Researcher: The target is a carboxypeptidase regulatory-like domain-containing protein from Pirellulaceae: MGTIFSRTAALAAVIGCLGLMGCQGEPTLPTEYVEGVVTLDGSPVEGASVTFVPVDMTTGISAVGTTDANGVYKLTATQGVDDKMPAPEAGAMPGDYVVTIRKVEAADYVSREEAEAQGIKPTEYAPGQEPKPKYIVPKKYLNPSSTDLKVTVKEGKNDIPFDLKSK

The starting nanobody, numbered sequentially like the target, is: QVQLQESGGGLVQAGGSLRLSCAASGRIAEIDRMGWYRQAPGKERELVATITEDGTPDYADSVRGRFTIARDNAKNTVYLQMNSLNPEDTAVYYCNALILTYSNWGWYPYWGQGTQVTVSS

The predicted pose of the binder on its target:
């Protein structure tokens, strides 16, 4: 740290721009923080892809996130400013969105770790003969054209839960 | 890697017609809507037309009745038939698509590089 607070902060900010995202004085997207919990019939959904698709594509930017073990997603915008991608989990632009939530697994697939833990042999497939996907989240939520999930991202922190139904 | 490639732009006299094409290629799991936007010099990019996977079109008021959007899902290709062109239609035309990719299972917007349409009086 040079003159510790003034010079080192400036050098750290410059170094941050060269090696890291989000530097003072460089333009970034004015995203707002977005998080929420995804449940299906009351139970958290782990490993689902959440996409916020802007209603107005001319000015809007999509944002994506993946749910964790507690069903929590946090959004990252899909593009940035001047070819710089936004910081992870920096959120989404304010505006109106349709929302897709996707979790799909291969049917009848047992992972190597699960098989070893259970004392059974892993399932093997010829290349290109993998089983059909199993739709854990109902198909109506999977595509921008079919989903009925609509939200508005507001200035400030957004907590936007999705309480999905299997019917 | 996903790419959108436009073709069919060029110079045409007022009153004439052009047909634009845009093919999506790469590792594509699904394509939701496809569409065309345009940007004239000094102007913001604006919607021209979109079409959903089931073939439902939507048009900007300025082109309704003159332009027709169509899509071939087997070829991942969208078309824009432009009739009765006038000089105000002069712009770079961009293909757009919402595409689900295998890498992260999210819906991402993709844009082509654009094709110039010039309508002379």

Modeller: All structures and binding effects discussed here are predictions, not measurements.

Researcher: The first round makes Y102→R and P109→I in the binder's CDR3. Y102 has no steady contact, while P109 rests against target M57 and S62. What happens?

Modeller: The pair is strongly disfavored by the calculation, so the starting design stays. No reliable binding pose emerges, and the contacts cannot tell us which mutation is responsible.

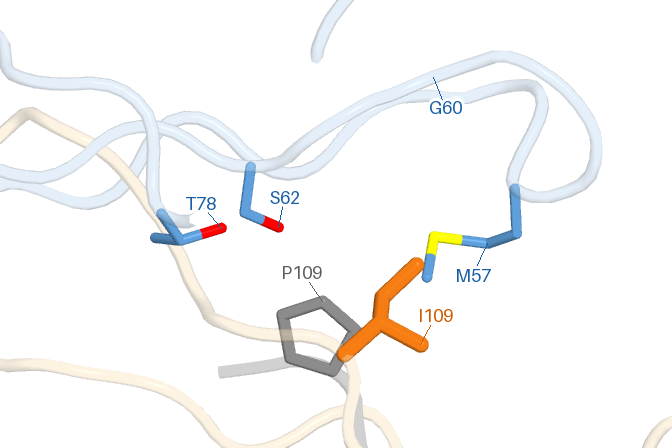
P109→I on the earlier pose near target M57 and S62, with the old side chain gray, the new one orange and target residues blue. Only one of the repeated predictions is pictured each time, with dashes for its possible hydrogen bonds; the text counts only contacts that most of the models share.

Researcher: What about D32→V in CDR1, with G106→A and W107→M in CDR3? D32 touches target P144 and hydrogen-bonds to S145, and G106 grazes T51. W107 lies against target T51, T100, N143 and P144, with hydrogen bonds to T51 and the L142 backbone.

Modeller: Predicted affinity decreases sharply, and the binder cannot be placed with confidence. Valine lacks aspartate's hydrogen-bonding group and methionine lacks tryptophan's broad ring, so either loss could matter.

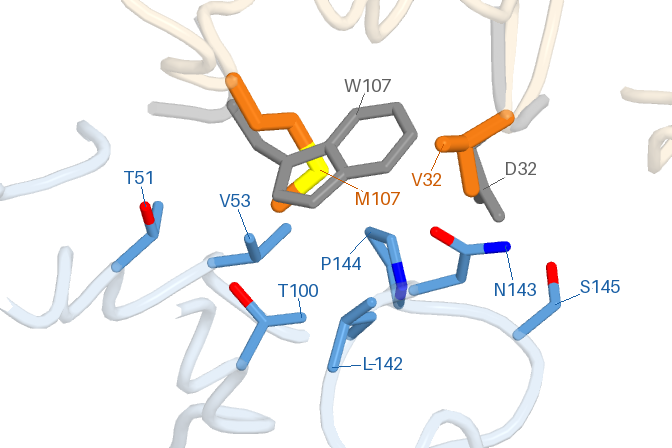
W107→M and D32→V on the earlier pose, near target T51, P144 and S145.

Researcher: Suppose D32→Y replaces that partner of target S145, alongside N104→H in CDR3, where the backbone hydrogen-bonds to target S49?

Modeller: This ranks far below the starting design, with no dependable pose. Tyrosine may be too bulky beside the target's N143–S145 loop, though its effect isn't separated from the histidine's.

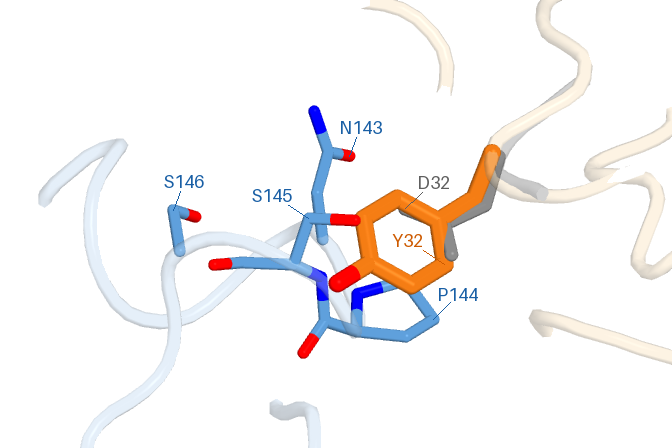
D32→Y on the earlier pose, beside target N143 to S146.

Researcher: Then D32→N, facing the same loop, comes with Y108→R in CDR3. Y108 leans on target V64 and T78.

Modeller: The calculation favors this pair, and it becomes the best design so far. N32 hydrogen-bonds to target N143 and S145, while R108 keeps only T78. Binder R33 now touches target M57, W107 gains V53 and a backbone hydrogen bond to S62, and P109 loses S62. An amide both donates and accepts hydrogen bonds, which may suit the loop, but neither mutation can take sole credit.

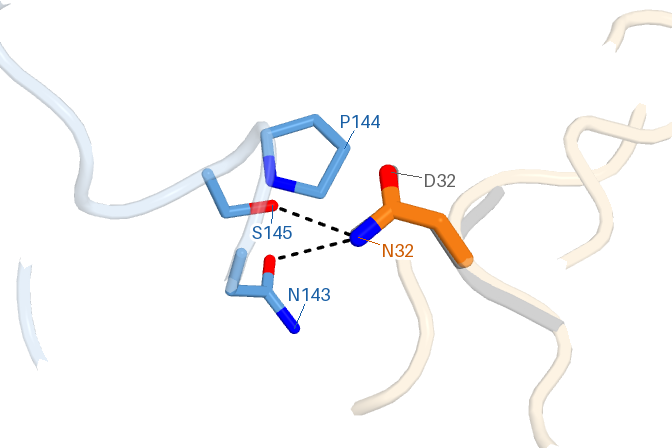
D32→N near target N143, P144 and S145, with the old binder laid onto the new pose.

Researcher: With N32 and R108 carried forward, how do N32→L and R33→K fare? They alter CDR1's contacts with target N143, S145 and M57.

Modeller: They are predicted to be very damaging, and no convincing pose is found. Leucine is close to asparagine in size but cannot make its hydrogen bonds, which hints that polarity matters here. The lysine may contribute too.

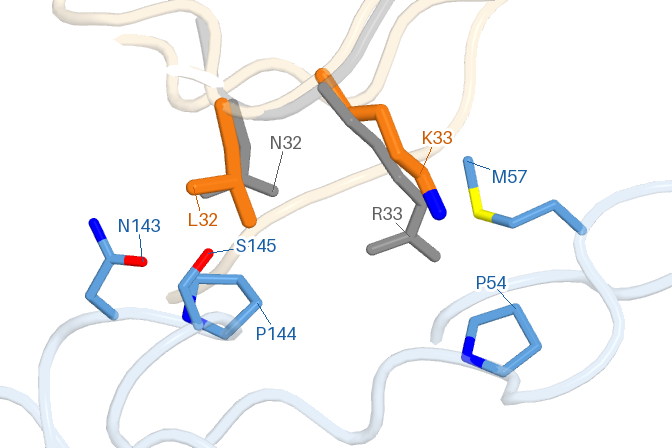
N32→L and R33→K on the earlier pose, near target M57, N143 and S145.

Researcher: Next are R33→T and R108→Y. These binder arginines touch target M57 and T78, respectively.

Modeller: The variant ranks lower, so both arginines stay. Y108 reaches target V64 as well as T78, but T33 has no steady contact and W107 loses target V53. Those losses may outweigh the tyrosine's packing in this setting.

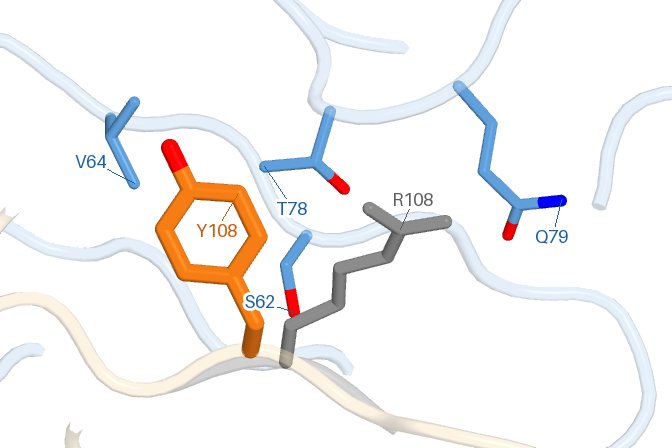
R108→Y beside target V64 and T78.

Researcher: And N32→K with N104→S? N32 bonds to target N143 and S145, while N104 now only brushes S49.

Modeller: These are predicted to weaken binding greatly, leaving the pose uncertain. Since N104 makes so little contact, the likelier cause is that a long, charged lysine cannot reproduce the bonding geometry of N32.

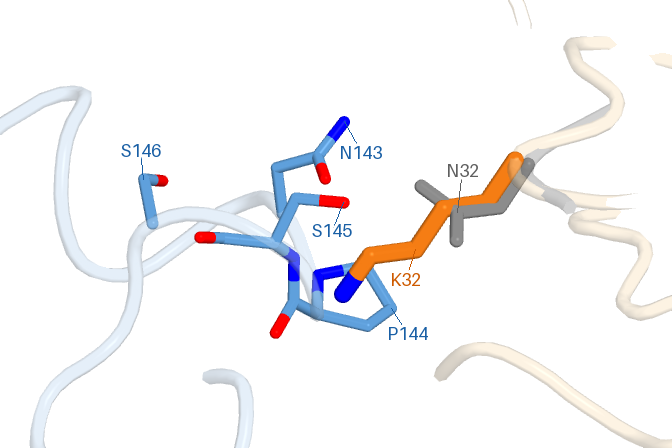
N32→K on the earlier pose, beside target N143 to S146.

Researcher: Another round pairs Y102→S with R108→Y. In the best design so far, Y102 lies against target E114 and A117, and R108 against T78.

Modeller: It ranks much lower. S102 makes no steady contact, and although Y108 touches target V64 and T78, binder L98 loses M57 and W107 loses V53 and its bond to S62. The changes appear to loosen the center of the interface.

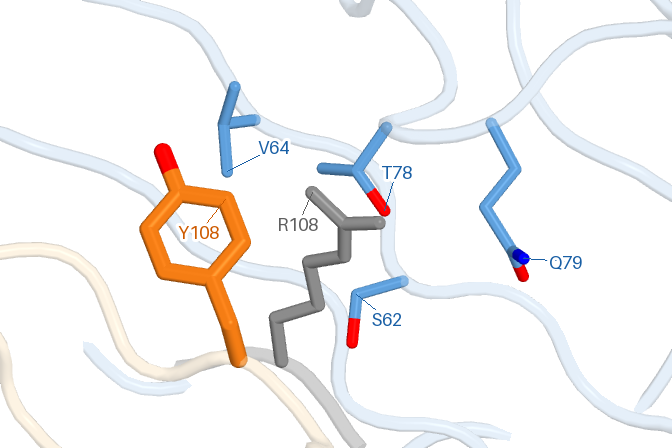
R108→Y among target S62, V64, T78 and Q79.

Researcher: What of L98→A and Y102→L? L98, in CDR3, nestles against target V53, M57 and P144, while Y102 meets E114 and A117.

Modeller: Predicted affinity decreases steeply, with no trustworthy pose. Alanine probably leaves a gap over that hydrophobic patch, though losing the tyrosine ring could add to the cost.

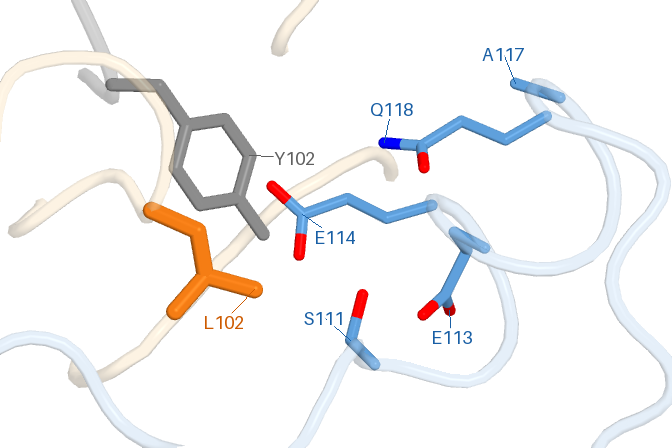
Y102→L near target E114 and A117.

Researcher: Now take E53→L in CDR2 with W107→F. E53 only skims target N143, whereas W107 contacts V53, T100, N143 and P144 and hydrogen-bonds to T51, S62 and L142.

Modeller: The calculation strongly disfavors this and gives no secure placement. Phenylalanine is aromatic but smaller, and it has no ring NH to offer the target's L142 backbone. Aromatic character alone may be insufficient, although E53→L clouds that reading.

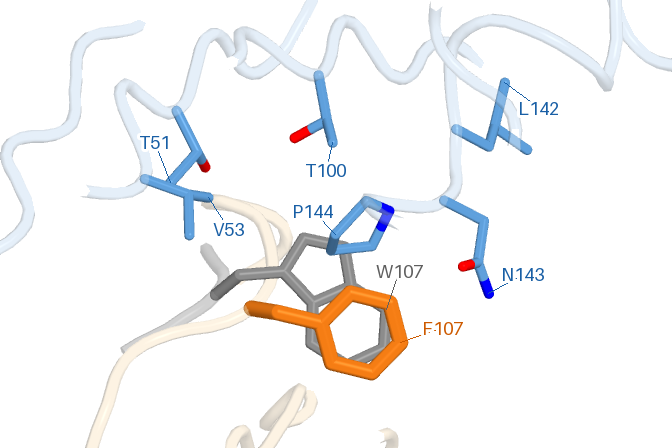
W107→F on the earlier pose, near target V53, T100 and L142.

Researcher: How about W107→L at that same site, with R108→S at the contact with target T78?

Modeller: That combination ranks far lower, and its pose is unresolved. Both side chains shrink, and leucine, though hydrophobic, probably cannot cover the surface that tryptophan does.

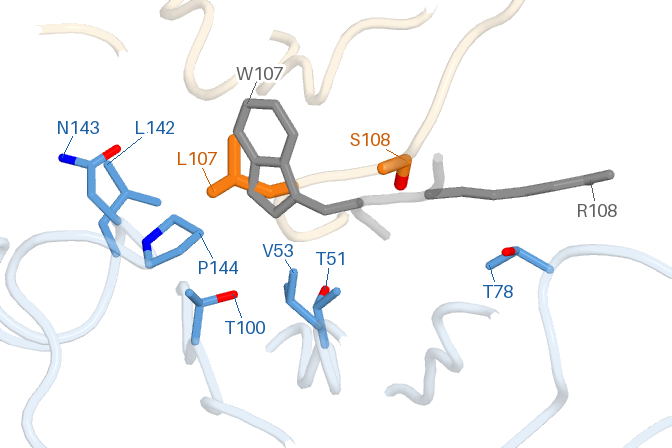
W107→L and R108→S near target V53, T78, T100 and P144.

Researcher: Consider I28→L in CDR1 with Y102→R. I28 scarcely reaches target A117, and Y102 sits on E114 and A117.

Modeller: Binding is predicted to weaken substantially, and the binder adopts a different pose. Its R102 forms salt bridges with target D108 and E114, bonds backbone to backbone with D108, and touches D108 and V110. L28 grazes target Y109. These attractive local contacts apparently fail to make up for the changed pose.

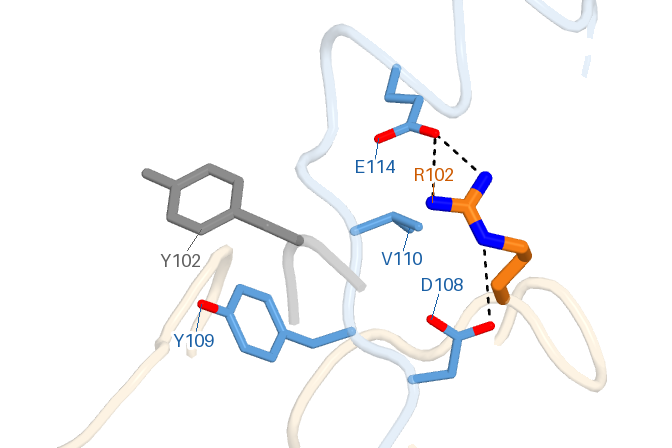
Y102→R near target D108, V110 and E114, with the old binder laid onto the new pose.

Researcher: What happens with Y102→R, G106→A and P109→I together? Y102 touches target E114 and A117, G106 lightly meets T51 and V64, and P109 rests on M57.

Modeller: Predicted affinity increases greatly, making this the best design so far. Binder R102 forms a salt bridge with target E114, A106 presses on V64, and I109 covers P54 and M57. Binder N96 also gains a hydrogen bond to the target's M57 backbone, and W107 packs against T51. Fuller hydrophobic packing is a plausible reason. Y102→R and P109→I are disfavored in the starting design, so their effect seems to depend on A106, on N32 and R108, or on both.

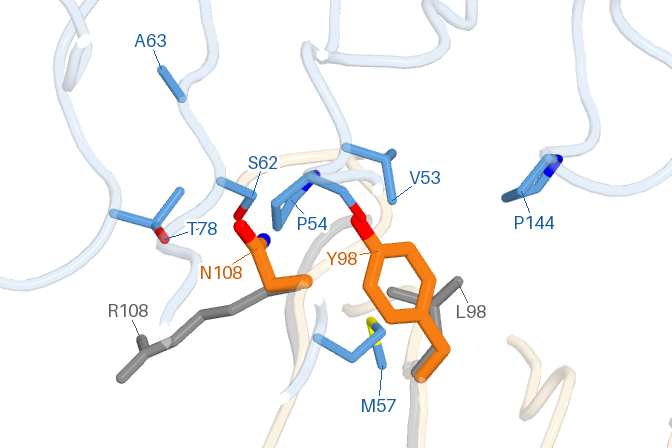
L98→Y and R108→N on the earlier pose, near target V53, M57, T78 and P144.



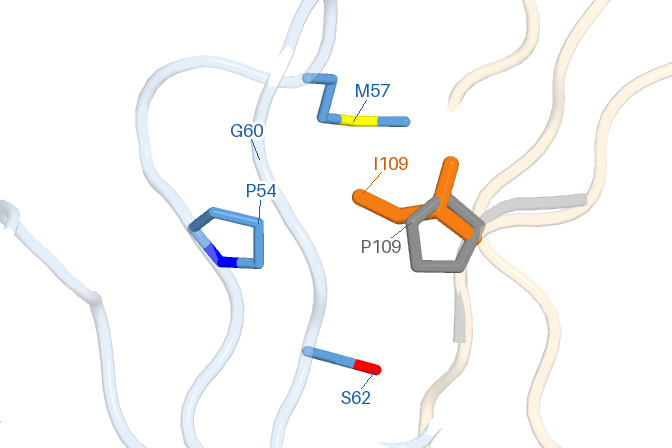
P109→I beside target P54 and M57.

Researcher: Before building on that, what about the round just ahead of it, L98→Y with R108→N, made on the design carrying only N32 and R108? There, L98 touches target V53, M57 and P144, and R108 touches T78.

Modeller: That pair is predicted to be highly damaging relative to its parent and is not kept. No clear pose emerges. Tyrosine may crowd a patch that fits leucine, while asparagine may fall short of target T78.

Researcher: Keeping R102, A106 and I109, the next mutations are N96→R, L100→V and R108→N, all in CDR3. N96 bonds to the target's M57 backbone, L100 just reaches the target's own R102, and R108 touches T78 and bonds to its backbone.

Modeller: This is heavily disfavored by the calculation, with no reliable pose. Arginine may be too long at 96, or asparagine too short at 108, but the effects cannot be separated.

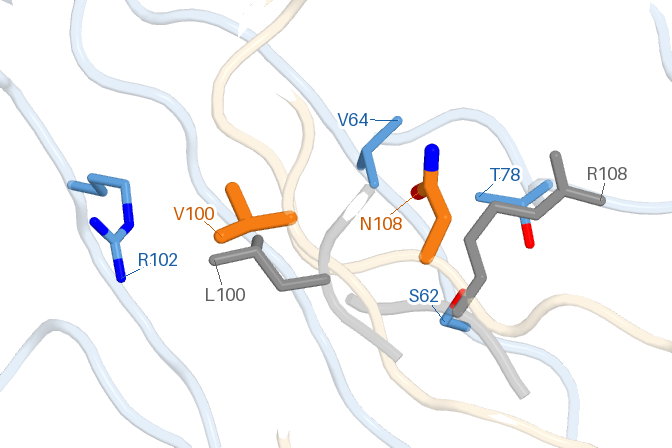
R108→N and L100→V near target T78 and R102.

Researcher: And W107→E with I109→Y? W107 spans target T51, V53, T100 and L142 to P144, while I109 covers P54 and M57.

Modeller: The design ranks far lower and cannot be confidently positioned. Glutamate would put a charge where a large ring packs, which is probably costly, and tyrosine may fit poorly at 109.

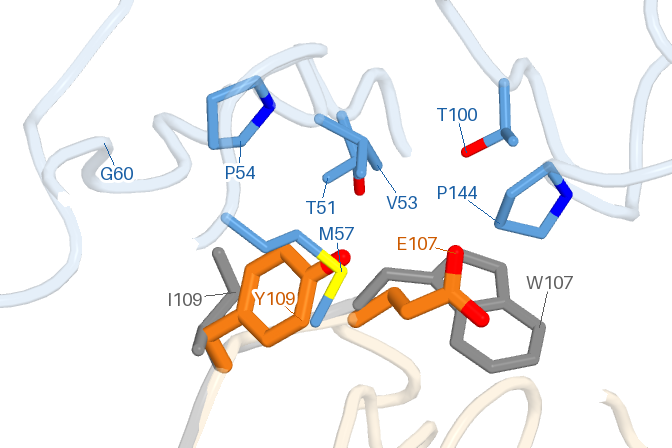
W107→E and I109→Y on the earlier pose, near target V53, P54, M57 and P144.

Researcher: What about R27→E in CDR1 with R102→T? Binder R27 has no steady partner, and binder R102 makes the salt bridge to target E114.

Modeller: The pair is predicted to be tolerated, ranking about the same, and is not carried forward. Neither new residue holds a target contact, which suggests the salt bridge adds little.

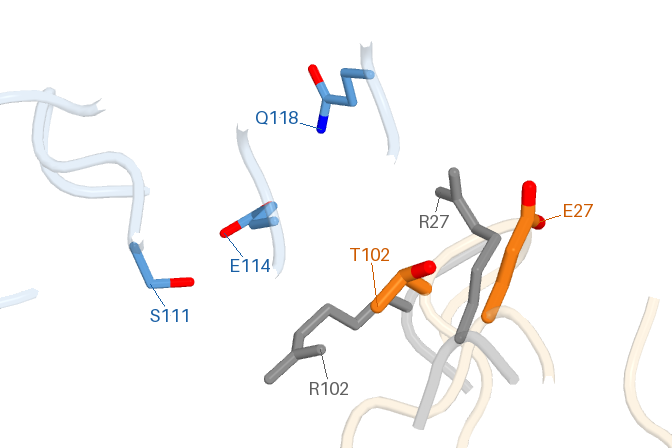
R102→T and R27→E, with target S111, E114 and Q118.

Researcher: R33→T and R108→Y come up again in this background. R33 touches target M57, and R108 contacts T78 and bonds to its backbone.

Modeller: Here they are predicted to be advantageous, and both are kept. T33 holds on to target M57, Y108 lies against T78, and I109 gains a backbone hydrogen bond to Q79. This time W107 does not lose target V53. The intervening CDR3 mutations may let the pair settle differently.

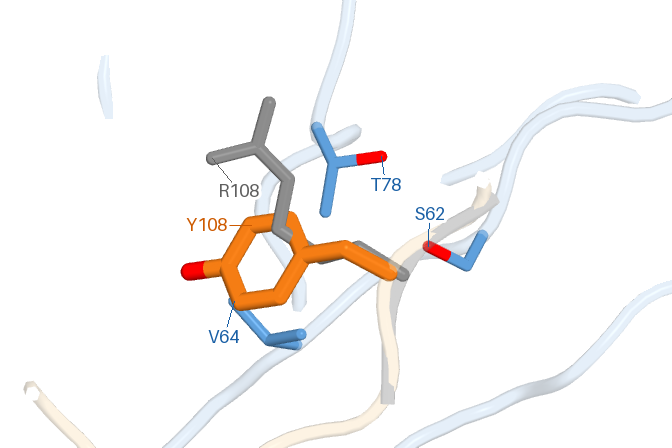
R108→Y near target S62, V64 and T78.

Researcher: Which design is best overall?

Modeller: That one, which ranks far above the start and has a confidently predicted interface. It carries D32→N, R33→T, Y102→R, G106→A and P109→I, with Y108 restored: QVQLQESGGGLVQAGGSLRLSCAASGRIAEINTMGWYRQAPGKERELVATITEDGTPDYADSVRGRFTIARDNAKNTVYLQMNSLNPEDTAVYYCNALILTRSNWAWYIYWGQGTQVTVSS

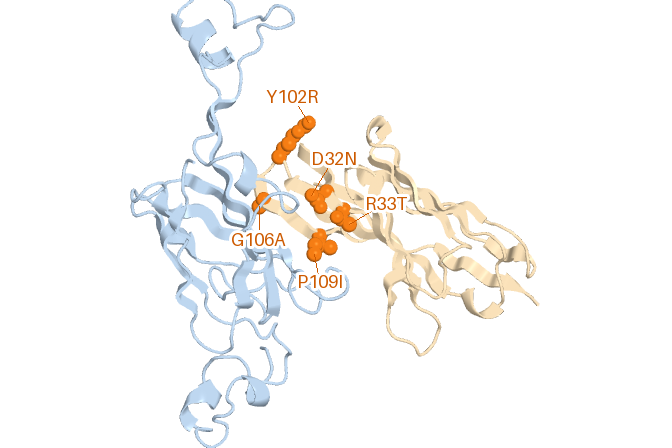
The final complex, with the target pale blue, the binder pale orange and side chains that differ from the start as orange spheres.

Researcher: So what does this target want from a binder?

Modeller: The predictions favor tryptophan at 107, spanning target T51, V53, T100, N143 and P144 and bonding to the L142 backbone. Around it they favor hydrophobic side chains of fitting size: leucine at 98 against target V53, M57 and P144, alanine at 106 against V64, and isoleucine at 109 against P54 and M57. Compact amides suit the polar contacts, with binder N32 bonding to target N143 and S145, and N96 to the M57 backbone. T33 with Y108 is favored only with the revised CDR3, and a salt bridge from binder position 102 appears optional.

The predictions argue against replacing W107, shrinking or enlarging L98, placing hydrophobic or long side chains at 32, or using short polar ones at 108. Because every round combines mutations, these preferences for single positions remain inferences.